# Minibinder design against a DUF2479 domain-containing protein

The target is a DUF2479 domain-containing protein from Eubacteriales.

Target sequence: MKINEIKALDYQTDGDLLTIPFAETSVEAVLALDSAVLTVKTDAGDPVEVLAGYALKTATVAAADPTSVTAVYTRAVDGTAAALDTISARLVESEKENKLLKAQVSAATERSDFIEDCIAEMAVQVYNDEV

Starting binder sequence: SREALDAPRLIGVNYELEELSLDSFAHVLTDEEMAEAERLDYVFIRAAGRPTLMVYDPDTGEATFYVN

Predicted complex (target, then binder):
Amino acid sequence: MKINEIKALDYQTDGDLLTIPFAETSVEAVLALDSAVLTVKTDAGDPVEVLAGYALKTATVAAADPTSVTAVYTRAVDGTAAALDTISARLVESEKENKLLKAQVSAATERSDFIEDCIAEMAVQVYNDEV
Amino acid sequence: SREALDAPRLIGVNYELEELSLDSFAHVLTDEEMAEAERLDYVFIRAAGRPTLMVYDPDTGEATFYVN
Repeated sequence: MKINEIKALDYQTDGDLLTIPFAETSVEAVLALDSAVLTVKTDAGDPVEVLAGYALKTATVAAADPTSVTAVYTRAVDGTAAALDTISARLVESEKENKLLKAQVSAATERSDFIEDCIAEMAVQVYNDEV
Repeated sequence: SREALDAPRLIGVNYELEELSLDSFAHVLTDEEMAEAERLDYVFIRAAGRPTLMVYDPDTGEATFYVN
């Protein structure tokens, strides 16, 4: 899976803590990651879940394996977390609407291409009738 | 500590030293984490533009970066 474009092996929540074992990355990349909205995606890039309202607490790495970084996040306290959960749900719905709109555009394109073919065929018939 | 200063190089982190104190991180550390940091090697750095406390365990080779 990927979280905000960084490969992650998993993610686990325990109360207000979120633990992410990132892979194929660096401590600098994890420290630079904007965690206000964490988007969980499949390896194919399909969004699965949005985790919002987390702030990075720790990043842990072994010198022997510097590309495996374990991040621990804490959840924001108070009503801000509730507001971020609402925003996250709206983001997921917006992603679904975007996929639908893309499908509608594809269907409209196919319809337009069919009409263009019909016009071209009619133009040929008009030309052939000028004898 | 000299080992704490060398650990970011071994991990491959670009950093600058910061003039901070453990008291600056007291609000993000538990009492146990604070005691562990005082027992181990630690250094205050700026990495990826963020002031951090790096705690290094030379016996395990693990570094933990606490964000302020």

All structures and outcomes here come from computational prediction, with nothing measured in a lab.

## Step 1: p.Ile11Asp + p.Tyr66His

Binder Ile11, in helix 1, rests against target Val61 and Ala63, while Tyr66, in strand 3, lies on target Thr58. In silico, the variant matches the starting design, which remains the running best. Asp11 has no stable partner, and His66 only grazes target Lys57 and Thr58. Binder Phe65 gains target Leu31, which may offset some of the lost packing.

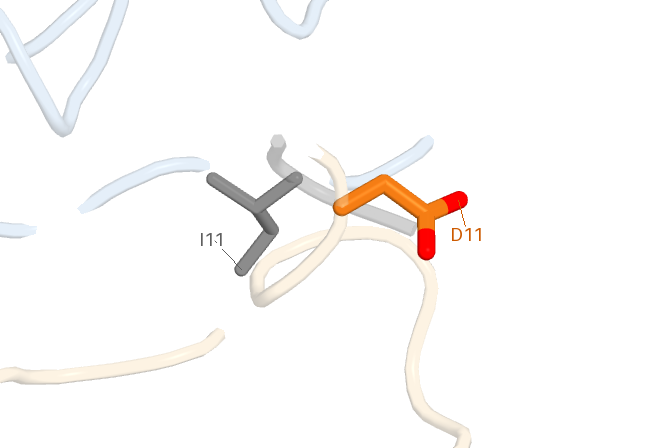
Close-up of p.Ile11Asp with the old binder laid onto the new pose, old side chain gray and new orange; target residues, otherwise blue, are too distant to draw. Each close-up shows one of several predicted models, with close polar atoms joined by dashes; the text counts only contacts that most of the models share.

## Step 2: p.Leu10Met

Leu10, in binder helix 1, has no lasting contact with the target. The substitution makes no appreciable difference and is dropped. Met10 finds no partner either, so this exchange of similar hydrophobic residues probably leaves the interface as it was.

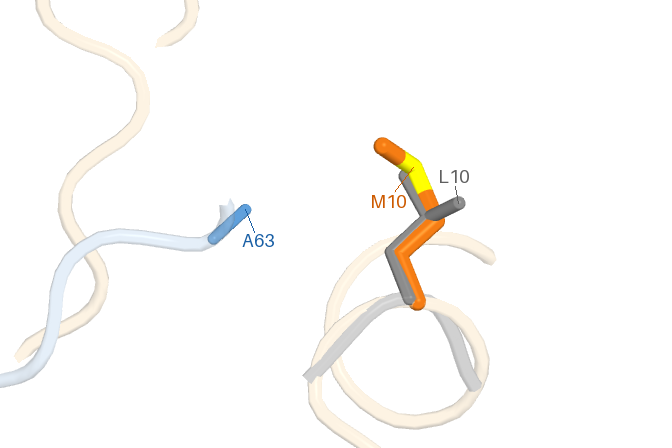
Binder p.Leu10Met beside target Ala63.

## Step 3: p.Ala48Tyr + p.Phe65Trp

Binder loop residue Ala48 sits against target Leu31 and Ala32. Phe65, in binder strand 3, touches target Val27 and Ala59 and shares a backbone hydrogen bond with the latter. The pair underperforms in silico and is discarded.

Tyr48 trades target Ala32 for Glu28, and Trp65 keeps the backbone bond while contacting target Val27, Leu31 and Val61. The larger rings may crowd the target helix, though neither substitution can be blamed alone.

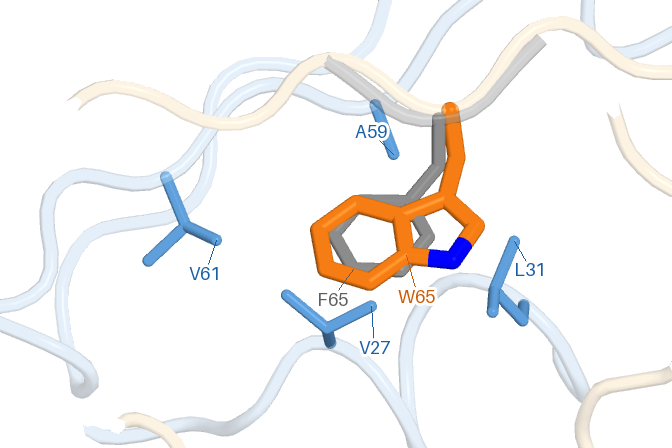
Binder p.Phe65Trp among target Val27, Leu31, Ala59 and Val61.

## Step 4: p.Asn14Ile + p.Ala26Asp

Asn14, in a binder loop, just brushes target Glu28, and Ala26, in helix 2, has no stable partner. The result is level with the running best, and neither substitution is kept. Ile14 and Asp26 do not engage the target, and there was probably little to lose at either position.

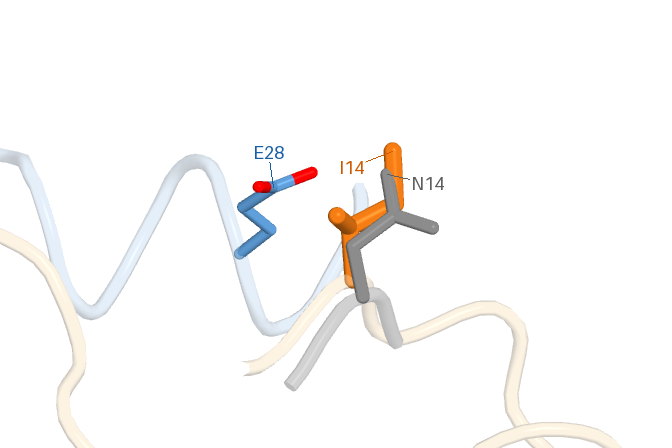
Binder p.Asn14Ile near target Glu28.

## Step 5: p.Arg50Met + p.Phe65Ser

Arg50, in binder strand 2, hydrogen-bonds to the backbone of target Leu31, and binder Phe65 covers target Val27 and Ala59. This variant underperforms in silico by a wide margin and is rejected.

The binder can no longer be placed reliably, so its contacts cannot be read. Methionine lacks arginine's side-chain hydrogen-bond donors, and serine offers almost no hydrophobic surface. Either loss, or both, could be responsible.

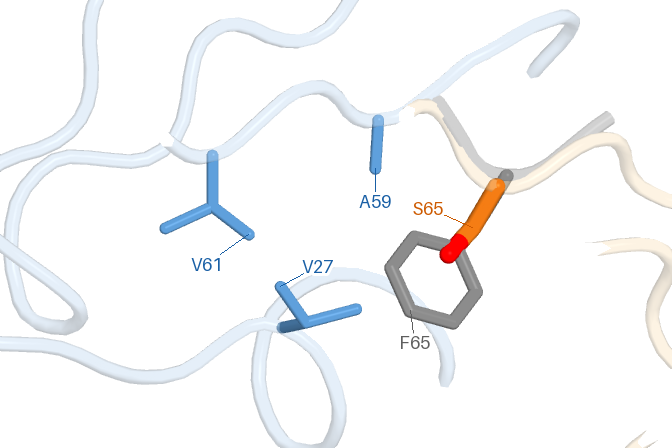
Binder p.Phe65Ser with target Val27, Ala59 and Val61.

## Step 6: p.Glu33Gly + p.Ala47Val

Glu33, in binder helix 3, forms a salt bridge with target Lys57, while Ala47, in strand 1, skims target Leu31. Performance is about unchanged, so the running best stands.

The salt bridge disappears, but Val47 reaches target Glu28 and Leu31. Binder Asn14 also bonds to that glutamate, and binder Arg50 and Thr52 close on the leucine. Either the bridge matters little or these gains balance its loss.

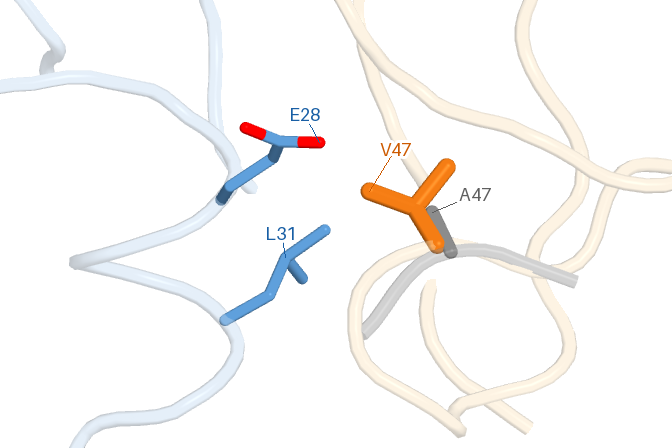
Binder p.Ala47Val beside target Glu28 and Leu31.

## Step 7: p.Gly12Ala + p.Phe65Leu

Binder loop residue Gly12 lightly touches target Glu28, and the Phe65 ring lies on target Val27 and Ala59. In silico the combination underperforms, and it is set aside.

Ala12 has no stable contact, and Leu65 holds target Ala59 but loses Val27. Elsewhere, binder Ile11 leaves target Val61, binder Val13 leaves target Val27, and binder Arg50 loses its hydrogen bond. Replacing a flexible glycine may reshape the loop, or the smaller leucine may loosen the fit.

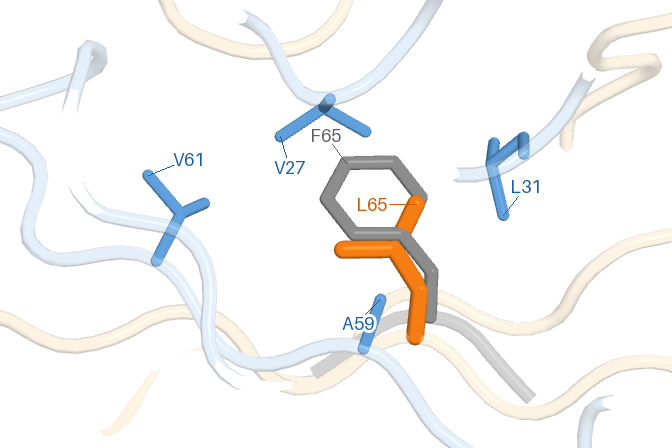
Binder p.Phe65Leu with target Val27, Leu31, Ala59 and Val61.

## Step 8: p.Leu29Phe + p.Ala63Val

Leu29, in a binder loop, does not engage the target. Binder Ala63, in strand 3, pairs backbone to backbone with target Val61. The variant underperforms the running best in silico and goes no further. Phe29 has no partner, Val63 keeps the backbone bond, and small packing shifts elsewhere do not clearly explain the decline.

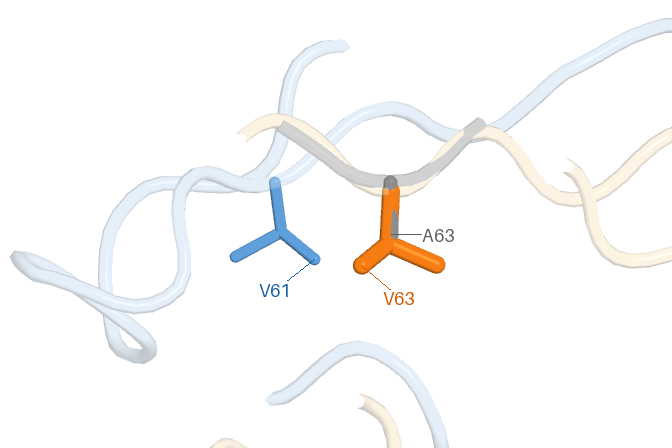
Binder p.Ala63Val opposite target Val61.

## Step 9: p.Glu3Phe

Glu3, early in binder helix 1, makes no persistent target contact. The substitution ties with the running best and is not adopted. Phe3 also stays off the interface, which probably explains why exchanging a charge for a ring matters so little.

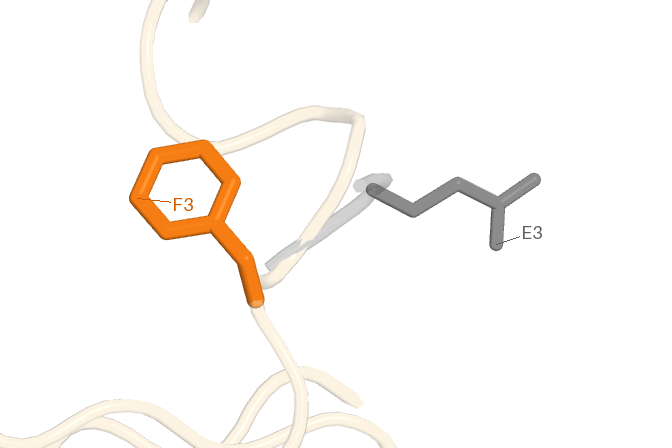
Binder p.Glu3Phe, with the old binder laid onto the new pose and no target residue near enough to draw.

## Step 10: p.Thr52Phe + p.Ala63Tyr

Thr52, in binder strand 2, grazes target Leu31, and binder Ala63 has its backbone bond to target Val61. The outcome is neutral, leaving the running best in place.

Phe52 settles on target Leu31, and Tyr63 keeps the bond while adding contact with target Ala63. Losses elsewhere, including the salt bridge to target Lys57, may cancel these gains. Since tyrosine fits at binder position 63, size alone is unlikely to explain step 8.

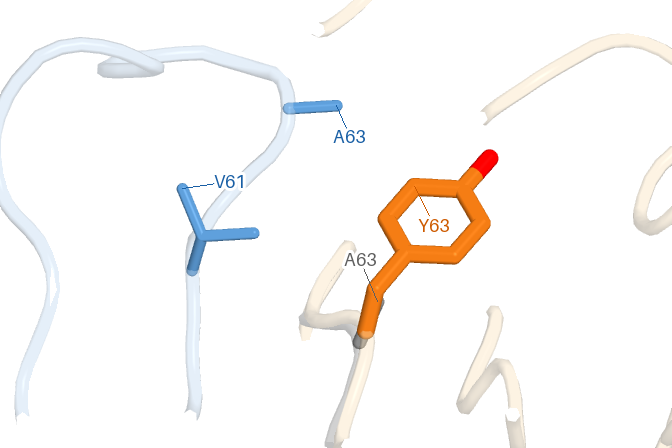
Binder p.Ala63Tyr with target Val61 and Ala63.

## Step 11: p.Ala48Val + p.Phe65Leu

Binder Ala48 contacts target Leu31 and Ala32, and binder Phe65 contacts target Val27 and Ala59. The pair performs on a par with the running best and is not retained.

Val48 adds target Glu28 without giving up Ala32, Leu65 keeps target Val27 and its backbone bond, and binder Asn14 gains a hydrogen bond to target Glu28. Leucine can therefore serve at position 65. Either p.Gly12Ala drives the decline in step 7, or Val48 compensates here.

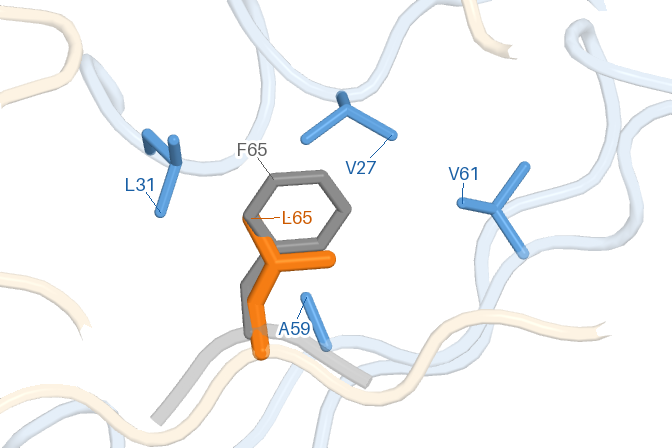
Binder p.Phe65Leu surrounded by target Val27, Leu31, Ala59 and Val61.

## Step 12: p.Pro8Ala

Pro8 lies within binder helix 1 and has no stable target contact. The alanine variant outperforms in silico and becomes the running best.

Ala8 has no partner itself, yet binder Leu10 now meets target Ala63, and binder Arg50 and Thr52 lean on target Leu31. Proline lacks the amide hydrogen used in helical bonding, whereas alanine favors helices. A more regular helix plausibly seats the binder better.

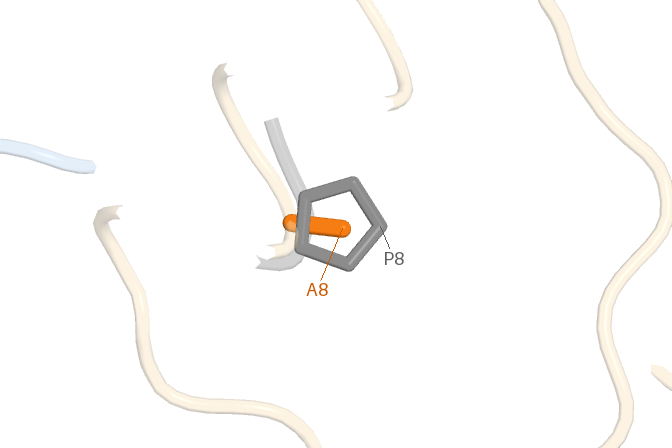
Binder p.Pro8Ala, with no target residue close enough to show.

## Step 13: p.Asn14Thr

In the new running best, binder Asn14 lies against target Glu28 and makes a backbone hydrogen bond with it. Threonine does about equally well and is not carried forward. It preserves that bond and adds another to the same glutamate, suggesting that either small polar residue suits this spot.

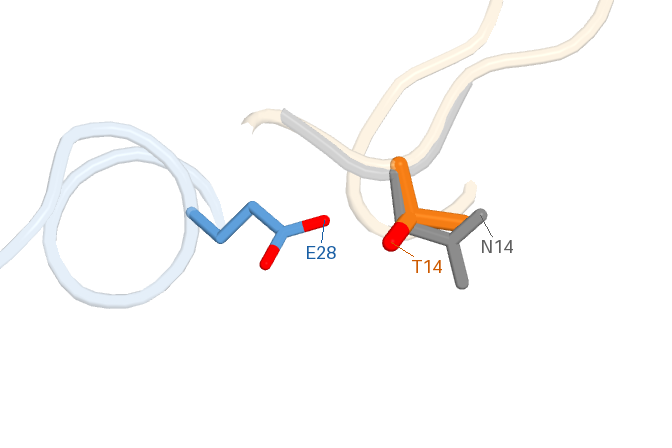
Binder p.Asn14Thr next to target Glu28.

## Step 14: p.Glu3Phe + p.Leu10Met

In binder helix 1, Glu3 still has no partner, while Leu10 now touches target Ala63. Together the substitutions outperform the running best in silico, and both are carried forward with p.Pro8Ala.

Phe3 remains off the interface, Met10 keeps target Ala63, and binder Ala48 gains target Glu28. Each substitution alone is neutral in the starting design, so the benefit seems to depend on their pairing or on Ala8. Flexible methionine may fit better once position 10 reaches the target, but its share is not isolated.

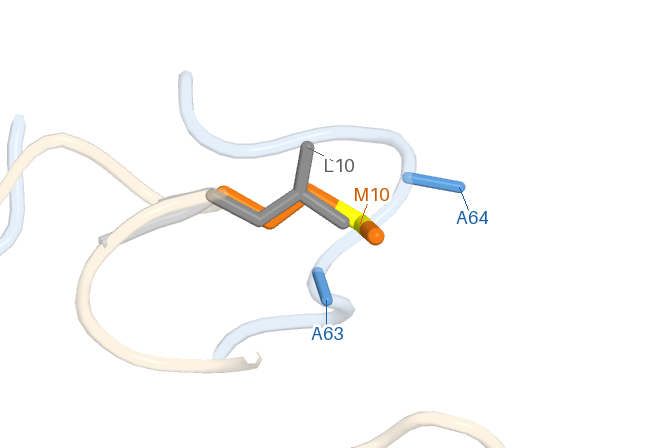
Binder p.Leu10Met with target Ala63 and Ala64.

## Step 15: p.Pro51Asn

Pro51, in binder strand 2, has no lasting target contact. The variant draws level with the running best and is dropped. Asn51 finds no partner, and binder Ala48 slips off target Glu28 at no evident cost. Removing a proline apparently helps only in some settings.

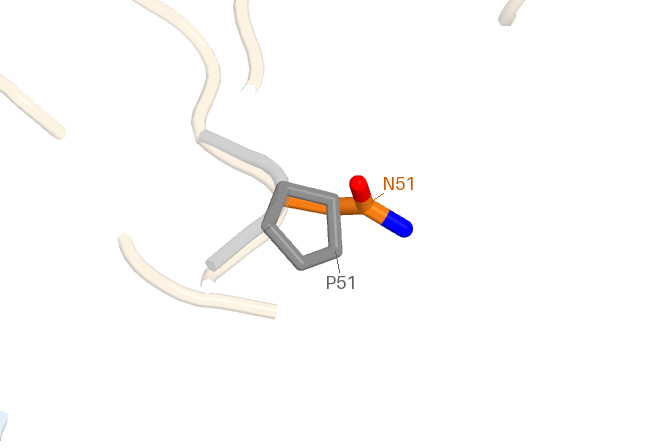
Binder p.Pro51Asn, with no target residue within drawing range.

## Step 16: p.Ala48Trp

Binder Ala48 now nestles against Glu28, Leu31 and Ala32 of the target helix. With tryptophan there, the design underperforms in silico, so alanine stays.

Trp48 reaches target Val27 but loses Ala32. Target Glu28 also loses its hydrogen bonds with binder Asn14 and its contact with binder Val13. The bulky indole probably displaces that neighboring loop, a crowding effect consistent with tyrosine in step 3 and the smaller valine in step 11.

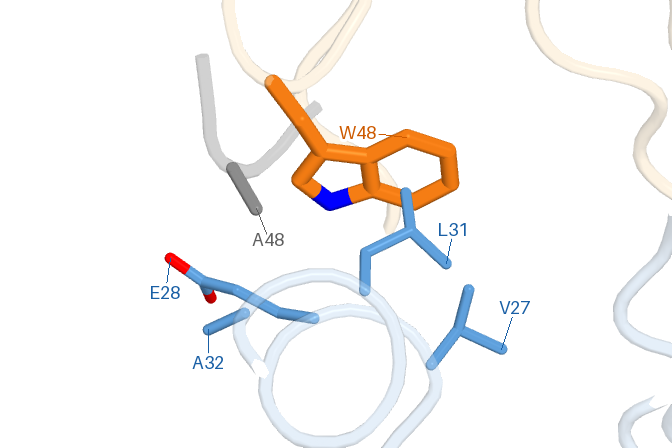
Binder p.Ala48Trp among target Val27, Glu28, Leu31 and Ala32.

## Step 17: p.Asn14Thr + p.Glu16Val

Binder Asn14 touches target Glu28 and hydrogen-bonds to it through both backbone and side chain, while loop residue Glu16 has no stable partner. No clear change results, and the running best holds. Thr14 retains only the backbone bond and Val16 stays free, so the asparagine side chain appears dispensable.

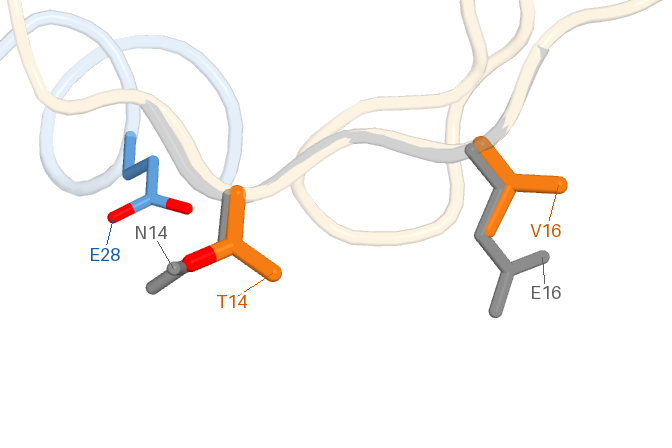
Binder p.Asn14Thr + p.Glu16Val with target Glu28.

## Step 18: p.Glu16Val + p.Pro51Asn

Neither Glu16, in its binder loop, nor Pro51, in strand 2, steadily touches the target. The pair is comparable to the running best in silico and is not kept. Val16 and Asn51 also stay off the interface, the likely reason for the lack of effect.

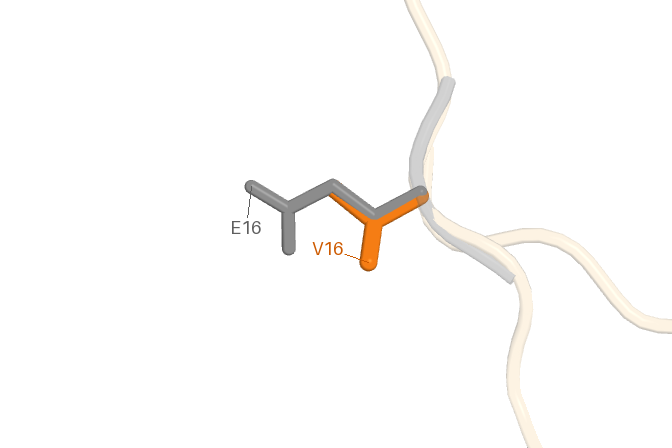
Binder p.Glu16Val, with no target residue near enough to appear.

## Final design

The overall best comes from step 14 and carries p.Glu3Phe + p.Pro8Ala + p.Leu10Met, all in helix 1. It far outperforms the starting design in silico, and its interface is predicted with confidence.

Final binder sequence: SRFALDAARMIGVNYELEELSLDSFAHVLTDEEMAEAERLDYVFIRAAGRPTLMVYDPDTGEATFYVN

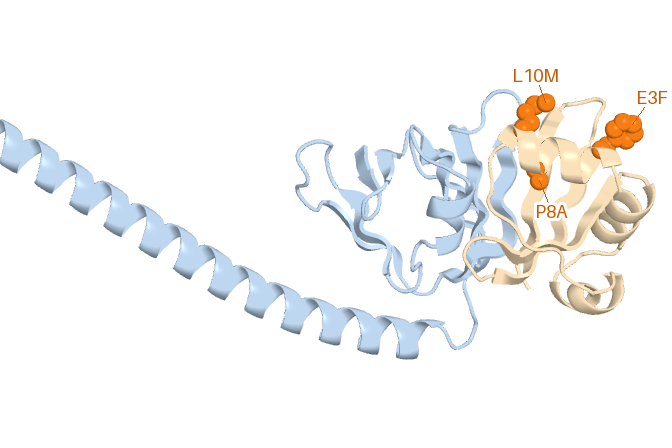
The final complex, target pale blue and binder pale orange, with side chains that differ from the start as orange spheres.

## What the predictions favor

The modelled interface rests on strand pairing. Binder Gly61, Ala63, Phe65 and Val67 make backbone hydrogen bonds with target Ala63, Val61, Ala59 and Lys57, respectively. The predictions favor a hydrophobic side chain at binder position 65, facing target Val27: phenylalanine, or leucine in one combination.

Against the target helix, they favor a small residue at binder position 48, alanine or perhaps valine, with binder Arg50 and Thr52 on target Leu31. Asparagine or threonine at binder position 14 maintains the backbone bond with target Glu28.

In binder helix 1, they favor alanine over proline at position 8, followed by Phe3 and Met10 together. Binder Met10 and Ile11 both rest on target Ala63, although Ile11, like the Glu33 salt bridge, looks replaceable in the starting design.

The predictions disfavor tryptophan at binder position 48, and possibly tyrosine. They also disfavor p.Gly12Ala + p.Phe65Leu and p.Leu29Phe + p.Ala63Val, and weigh most heavily against giving up Arg50 and the hydrophobic side chain at position 65 together.